Swapping side chains in a minibinder for a HicB family antitoxin

A histidine on a strand is the landmark of this site, set amid a surface rich in glutamate and aspartate. It belongs to the target, a HicB family antitoxin from a Bacillales toxin-antitoxin system.

Target sequence: MSNVTTKDLNYYLSLDYSIVINKVKEDDHEYYFGKIAELEGCHTDADTVDELMEELEEVKEEYLKIKLEHNDTIPEPNEMPSGKIVLRMPKTLHWRLAGEAAQEGVSLNQYMIYKLSRSLDSKDNEYE

Starting binder, 64 residues: GISVPRAFAGARNERDLNRAYPALMRELRRAPDSNSPRIRALRRAASFRYFYLLRELRQALRAQ

Backbone model:
Amino acid sequence: MSNVTTKDLNYYLSLDYSIVINKVKEDDHEYYFGKIAELEGCHTDADTVDELMEELEEVKEEYLKIKLEHNDTIPEPNEMPSGKIVLRMPKTLHWRLAGEAAQEGVSLNQYMIYKLSRSLDSKDNEYE
Amino acid sequence: GISVPRAFAGARNERDLNRAYPALMRELRRAPDSNSPRIRALRRAASFRYFYLLRELRQALRAQ
């Protein structure tokens, strides 16, 4: 098999995932909590940063093996979202949006993008 | 002793799981031999089991 572009375990292990480390004070203990920001649920803690890095790598490897074994989607660092979502909404909202889109001569999808974009622009002034 | 399977035995949902994991990790940190290889292995096992159960719970919800 000479034409392989498969994303296997080694591929994901080579990616520059973001590691977040927090030093935590809990009563009479200090420890470090570490997580991989892009991989939800991939975290552990340890008494030193060196130990944390070792343990987090082990947890990450197991995390990825399980995801690959089950063909789960695996987020990559710095990956832009696809731009596609599935949205469930009340039927009355759906009717209203469809009617308004028709009045404007655009698709429902285009109209929803317009409304969402306008709403985000309005929030840019929330500090003023 | 500290048992990783027992610590998670009562978790029926993500909220339970997210309560059990920090509690177990705190118990492991407070153990008299918290720096021992045995306790470090238990912390690793706790992290593995947490993720495994989180995945199983989410999979069960999607199958409904």

That histidine is the target's H43, and the binder meets it with Y21 on helix 2 and S47 and Y50 on helix 3. All structures and outcomes here are computed by a model, not measured. Each step makes one or more swaps in the template, the best design so far.

Step 1 makes two swaps on helix 3: F to R at position 48 and R to Y at position 55. The phenylalanine lies against target E58, V59 and E62, while the arginine touches target H70 and forms a salt bridge with D72. The pair is predicted to impair binding. The model cannot place this variant reliably, and neither swap can be singled out.

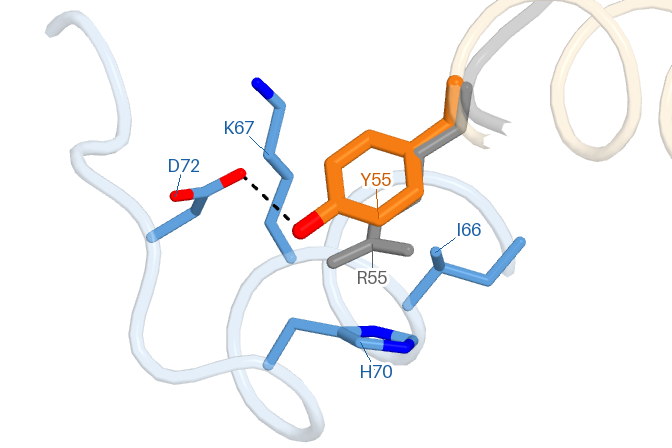
R to Y at position 55 near target H70 and D72, with the old side chain gray, the new one orange and target residues blue. In every panel, a dashed line is a polar contact in that particular model; the text counts only contacts that most of the models share.

Step 2 tries R to Y at position 40, where helix 3 makes a salt bridge to target E51. By the model, the variant is less likely to bind. Its placement is uncertain, but losing a positive charge beside glutamate is a plausible cost.

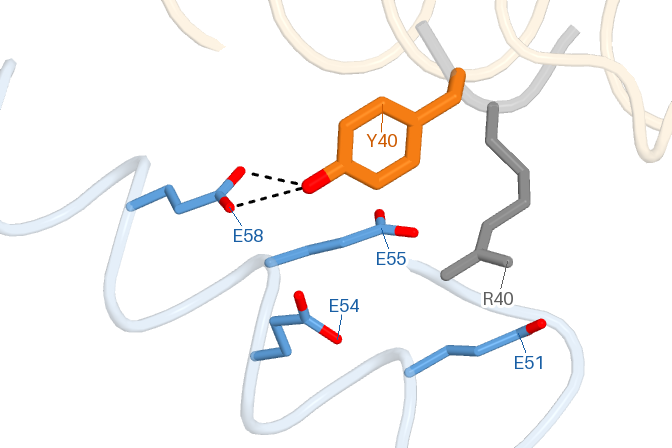
R to Y at position 40, with target E51, E54, E55 and E58.

Step 3 swaps R to K at position 55, the contact with target H70 and D72. Predicted binding falls sharply, and no dependable arrangement emerges. Since the charge is retained, arginine's reach or its broad, flat tip may matter.

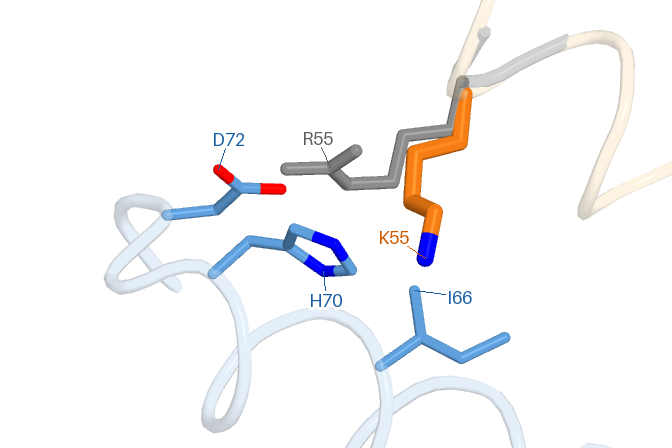
R to K at position 55, overlaid on the template's pose beside target H70 and D72.

Step 4 puts the same exchange on helix 2, R to K at position 26, where arginine pairs with target E26. The model finds this design far less likely to bind and leaves its docking unresolved. A weaker salt bridge may be responsible, at least in this template.

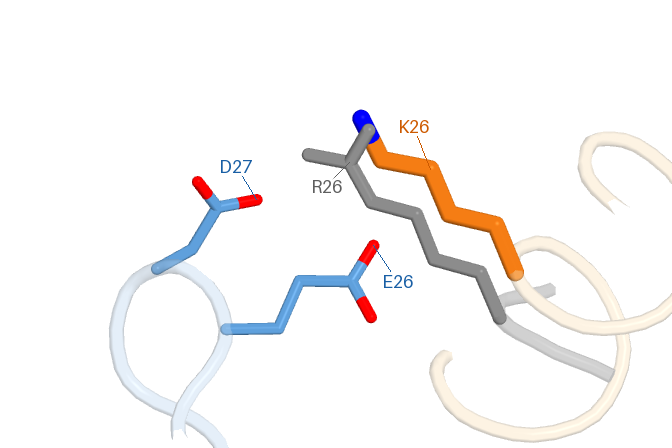
R to K at position 26, with target E26 and D27.

Step 5 changes F to I at position 51, whose ring extends from helix 3 to target Y63, I66 and K67. This is predicted to improve binding greatly, and the variant replaces the starting design as template. Isoleucine keeps Y63 and I66 but gives up K67. A compact, branched hydrophobic group probably fits here more easily than a ring.

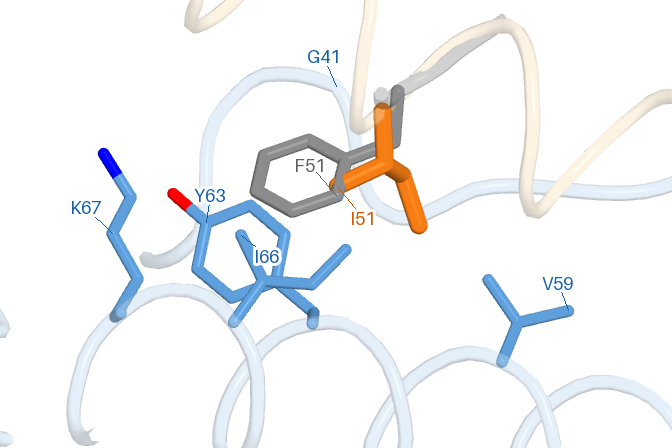
F to I at position 51, with target Y63, I66 and K67.

Step 6 is M to K at position 25, a helix 2 residue resting on target D45. Binding is predicted to suffer badly, with no trustworthy complex to inspect. Lysine might seem a natural partner for aspartate, but enclosing a charge in an interface may cost more than the pairing repays.

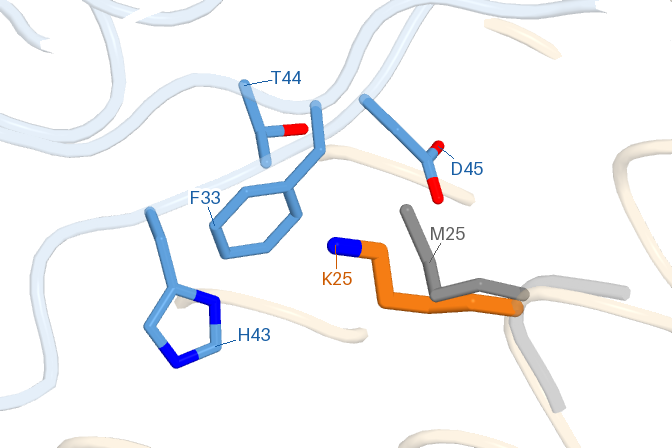
M to K at position 25, with target F33, H43 and D45.

Step 7 swaps R to I at position 29, where helix 2 bridges target E26 and D45 and leans on Y31. Modelled binding becomes far less likely. The new contacts are unclear, though a short, neutral side chain would presumably forfeit the salt bridges.

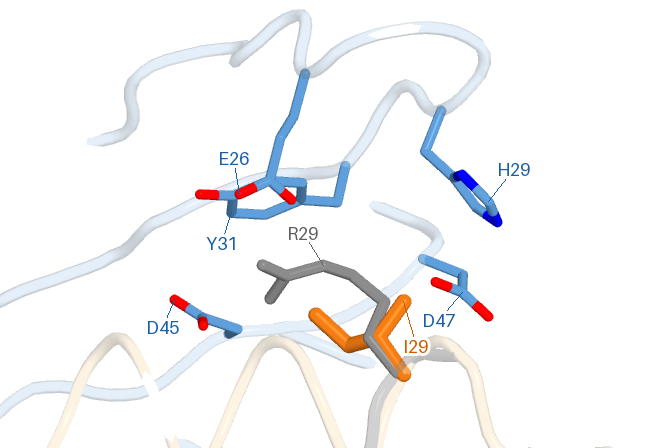
R to I at position 29, overlaid on the template's pose near target E26, Y31 and D45.

Step 8 tries F to K at position 48, which in this template touches target V59 and E62. The swap is predicted to impair binding. Lysine only grazes target E62 and I66, so lost packing seems to outweigh a new salt bridge between binder R30 and target E26.

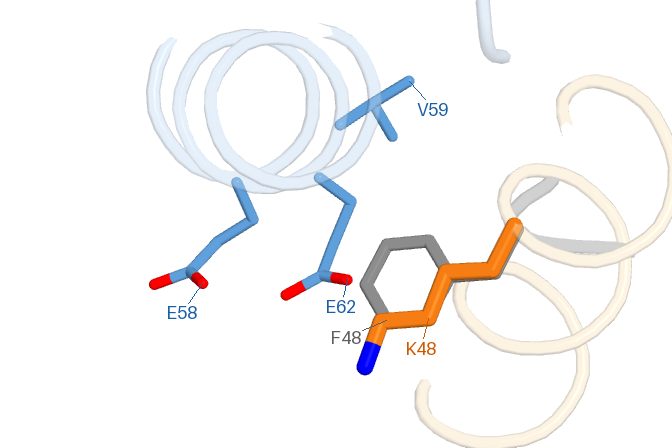
F to K at position 48, with target E58, V59 and E62.

Step 9 replaces the same ring over target V59 and E62, with F to H at position 48. The model rates it less likely to bind. Histidine hydrogen bonds to target E62 and touches I66, but leaves V59. Binder Y21 gains a hydrogen bond to target H43, while binder S47 loses its bond to target T44. The more polar ring may unsettle the neighboring fit.

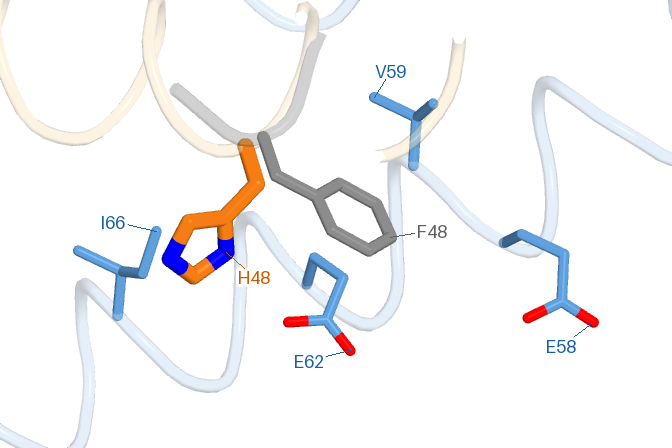
F to H at position 48, with target V59, E62 and I66.

Step 10 combines N to I at position 35 with R to M at position 40. The asparagine, in a loop, brushes target D47, and the arginine now pairs with target E51, E54 and E55. Together the swaps are predicted to impair binding severely, and the binder's placement becomes doubtful. The lost charge is a likely factor, as in step 2, though the loop swap could contribute.

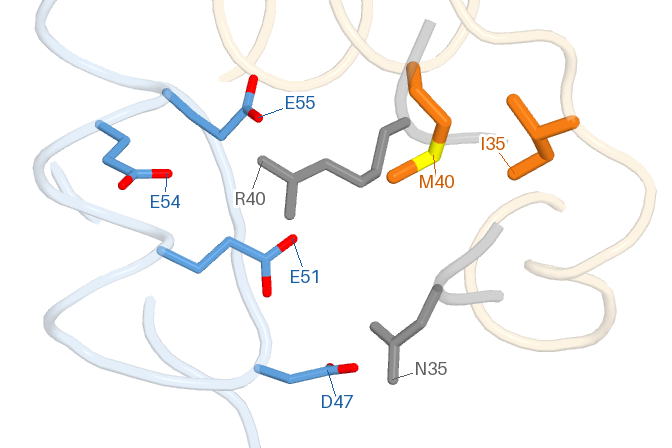
N to I at position 35 and R to M at position 40, overlaid on the template's pose near target D47, E51, E54 and E55.

Step 11 joins R to K at position 26 with R to Q at position 58, on helix 3. These arginines form salt bridges with target E26 and E40, respectively. The design is more likely to bind, by the model, and both swaps enter the template. Binder K26 still touches target E26, without the salt bridge, while binder Q58 hydrogen bonds to target E40 and binder L54 settles against that same glutamate. Given step 4, it is tempting to credit glutamine, but it is never tried alone, and position 51 has changed in between.

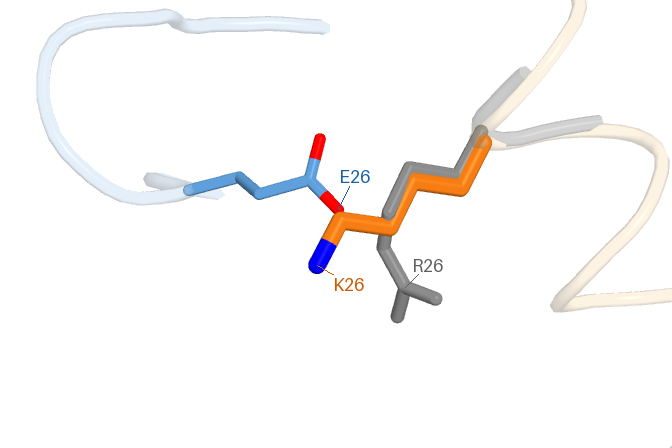
R to K at position 26, with target E26.

Step 12 swaps Q to N at position 58, the hydrogen bond partner of target E40. Predicted binding weakens. Asparagine makes no lasting contact with the target, probably because it is one carbon too short.

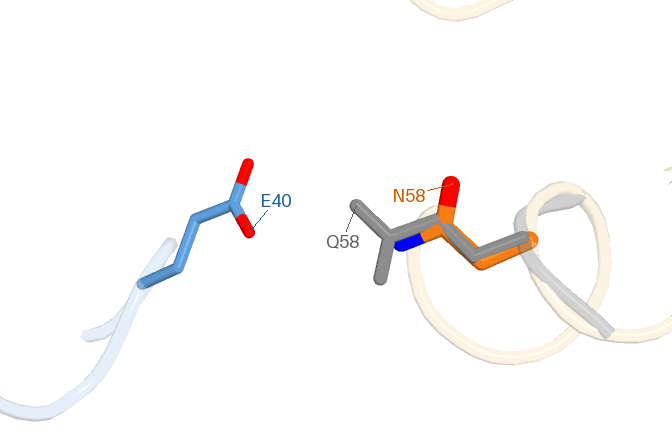
Q to N at position 58, with target E40.

Step 13 tries F to Y at position 48, currently against target E58, V59 and E62. Predicted binding is essentially unchanged, so the template stands. Tyrosine keeps V59 and E62, and binder R44 gains packing against target E55. The extra hydroxyl appears to be tolerated without adding much.

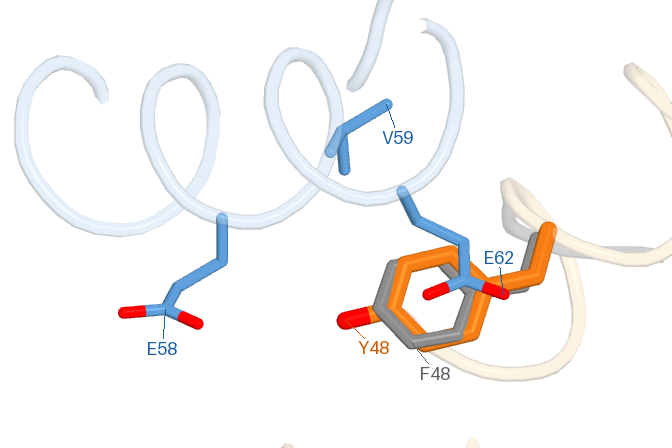
F to Y at position 48, with target E58, V59 and E62.

Step 14 changes F to V at position 48, over that same patch of target E58, V59 and E62. The swap is predicted to improve binding and is carried forward. Valine touches only E62, so the contacts do not explain the gain. Across the variants here, largely nonpolar side chains fare better than polar ones, and a small one may let the helix sit more comfortably.

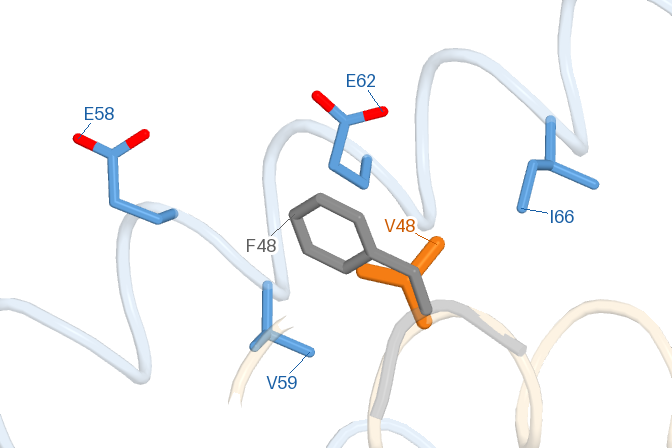
F to V at position 48, with target E58, V59, E62 and I66.

Step 15 makes the loop swap N to K at position 35, in glancing contact with target D47. The model finds binding about as likely as before, and the swap is not kept. Lysine does form a salt bridge with D47, but at the rim of an interface, water may compete away the benefit.

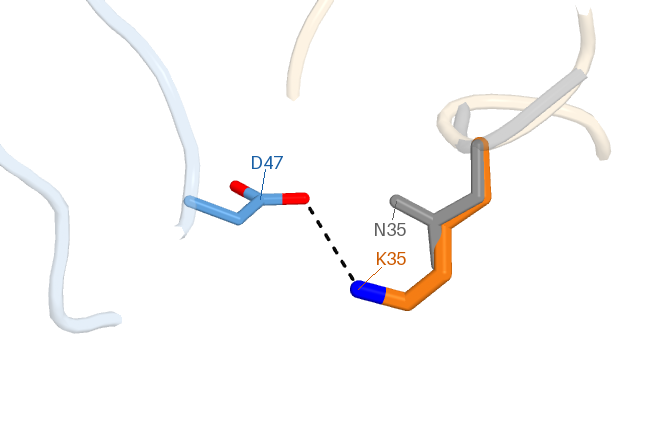
N to K at position 35, with target D47.

Step 16 pairs R to E at position 40 with R to V at position 44. On helix 3, the first arginine bridges to target E51 and the second to target E55 and E58. The computed outcome is a large loss of binding, with no reliable docking. Removing positive charges and adding a negative one probably sets this stretch against the acidic target helix, although each swap's share is unknown.

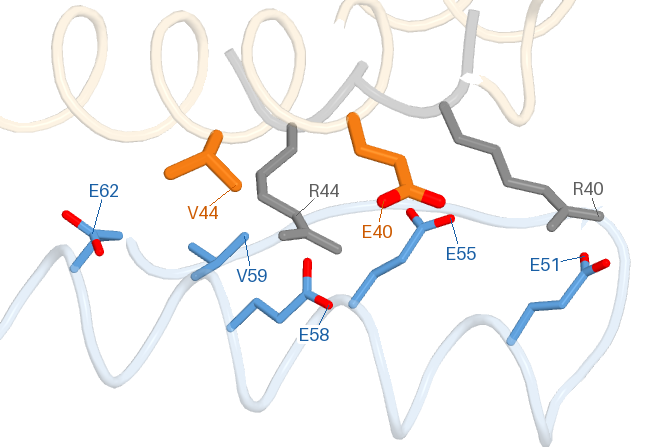
R to E at position 40 and R to V at position 44, with target E51, E55 and E58.

Step 17 applies R to K at position 55 to the current template, where arginine lies against target H70 and D72 and pairs with the latter. The variant is less likely to bind, by the model. Lysine retains these contacts, salt bridge included, so they leave the drop unexplained. Arginine's richer hydrogen bonding geometry is one possibility.

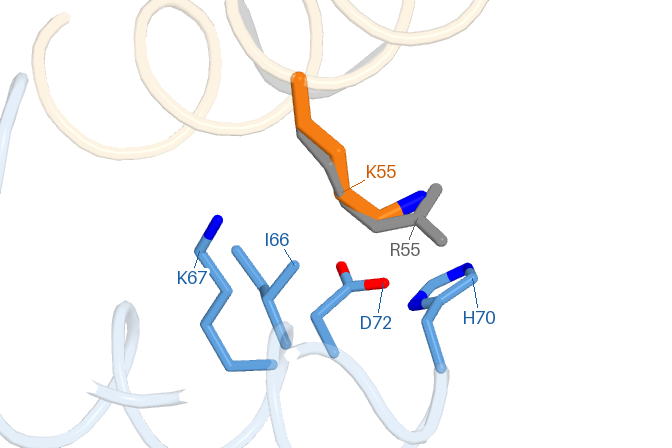
R to K at position 55, with target I66, K67, H70 and D72.

Step 18 swaps R to P at position 55, again at target H70 and D72. This is predicted to impair binding heavily, and the model settles on no convincing complex. Proline cannot make the salt bridge and, lacking a backbone amide hydrogen, probably disrupts helix 3 too.

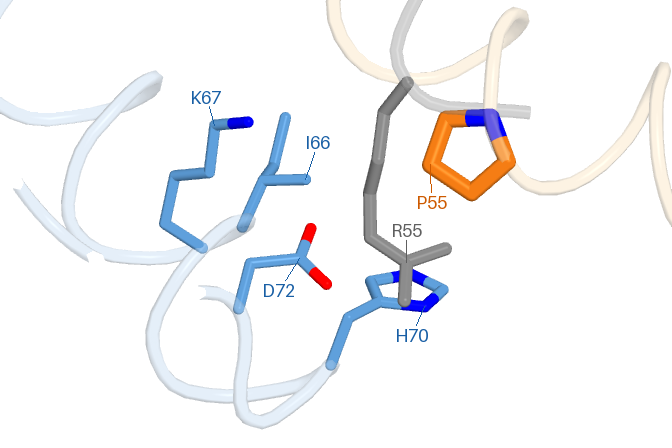
R to P at position 55, with target H70 and D72.

The best design overall comes from step 14. It carries K26, V48, I51 and Q58, and by the model it is far more likely to bind than the start.

Final sequence: GISVPRAFAGARNERDLNRAYPALMKELRRAPDSNSPRIRALRRAASVRYIYLLRELQQALRAQ

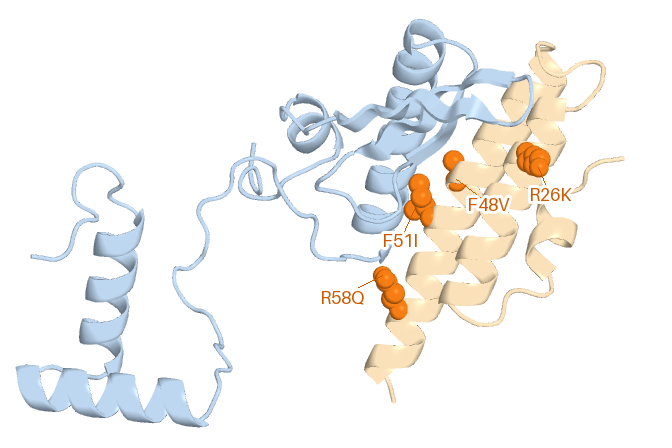
The final complex, with the target pale blue, the binder pale orange and side chains that differ from the start as orange spheres.

For this target, the predictions favor compact nonpolar residues flanked by arginines that reach its acids. Binder R29 pairs with target E26 and D45, binder R40 and R44 with target E51, E55 and E58, and binder R55 with target D72, although R44 is never varied alone. Binder positions 48 and 51 do best with valine and isoleucine. Position 58 favors glutamine's reach to target E40 over asparagine's, and lysine at 26 is acceptable alongside I51 and Q58. Binder Y21, S47 and Y50 surround target H43 in both the starting and final designs, but their alternatives are untested.

The predictions argue against removing the charge at binder positions 29 or 40, replacing R55 even with lysine, and putting proline there. They also disfavor lysine at 25 and lysine or histidine at 48. Even on so acidic a surface, those packing positions appear to want nonpolar side chains more than another positive charge.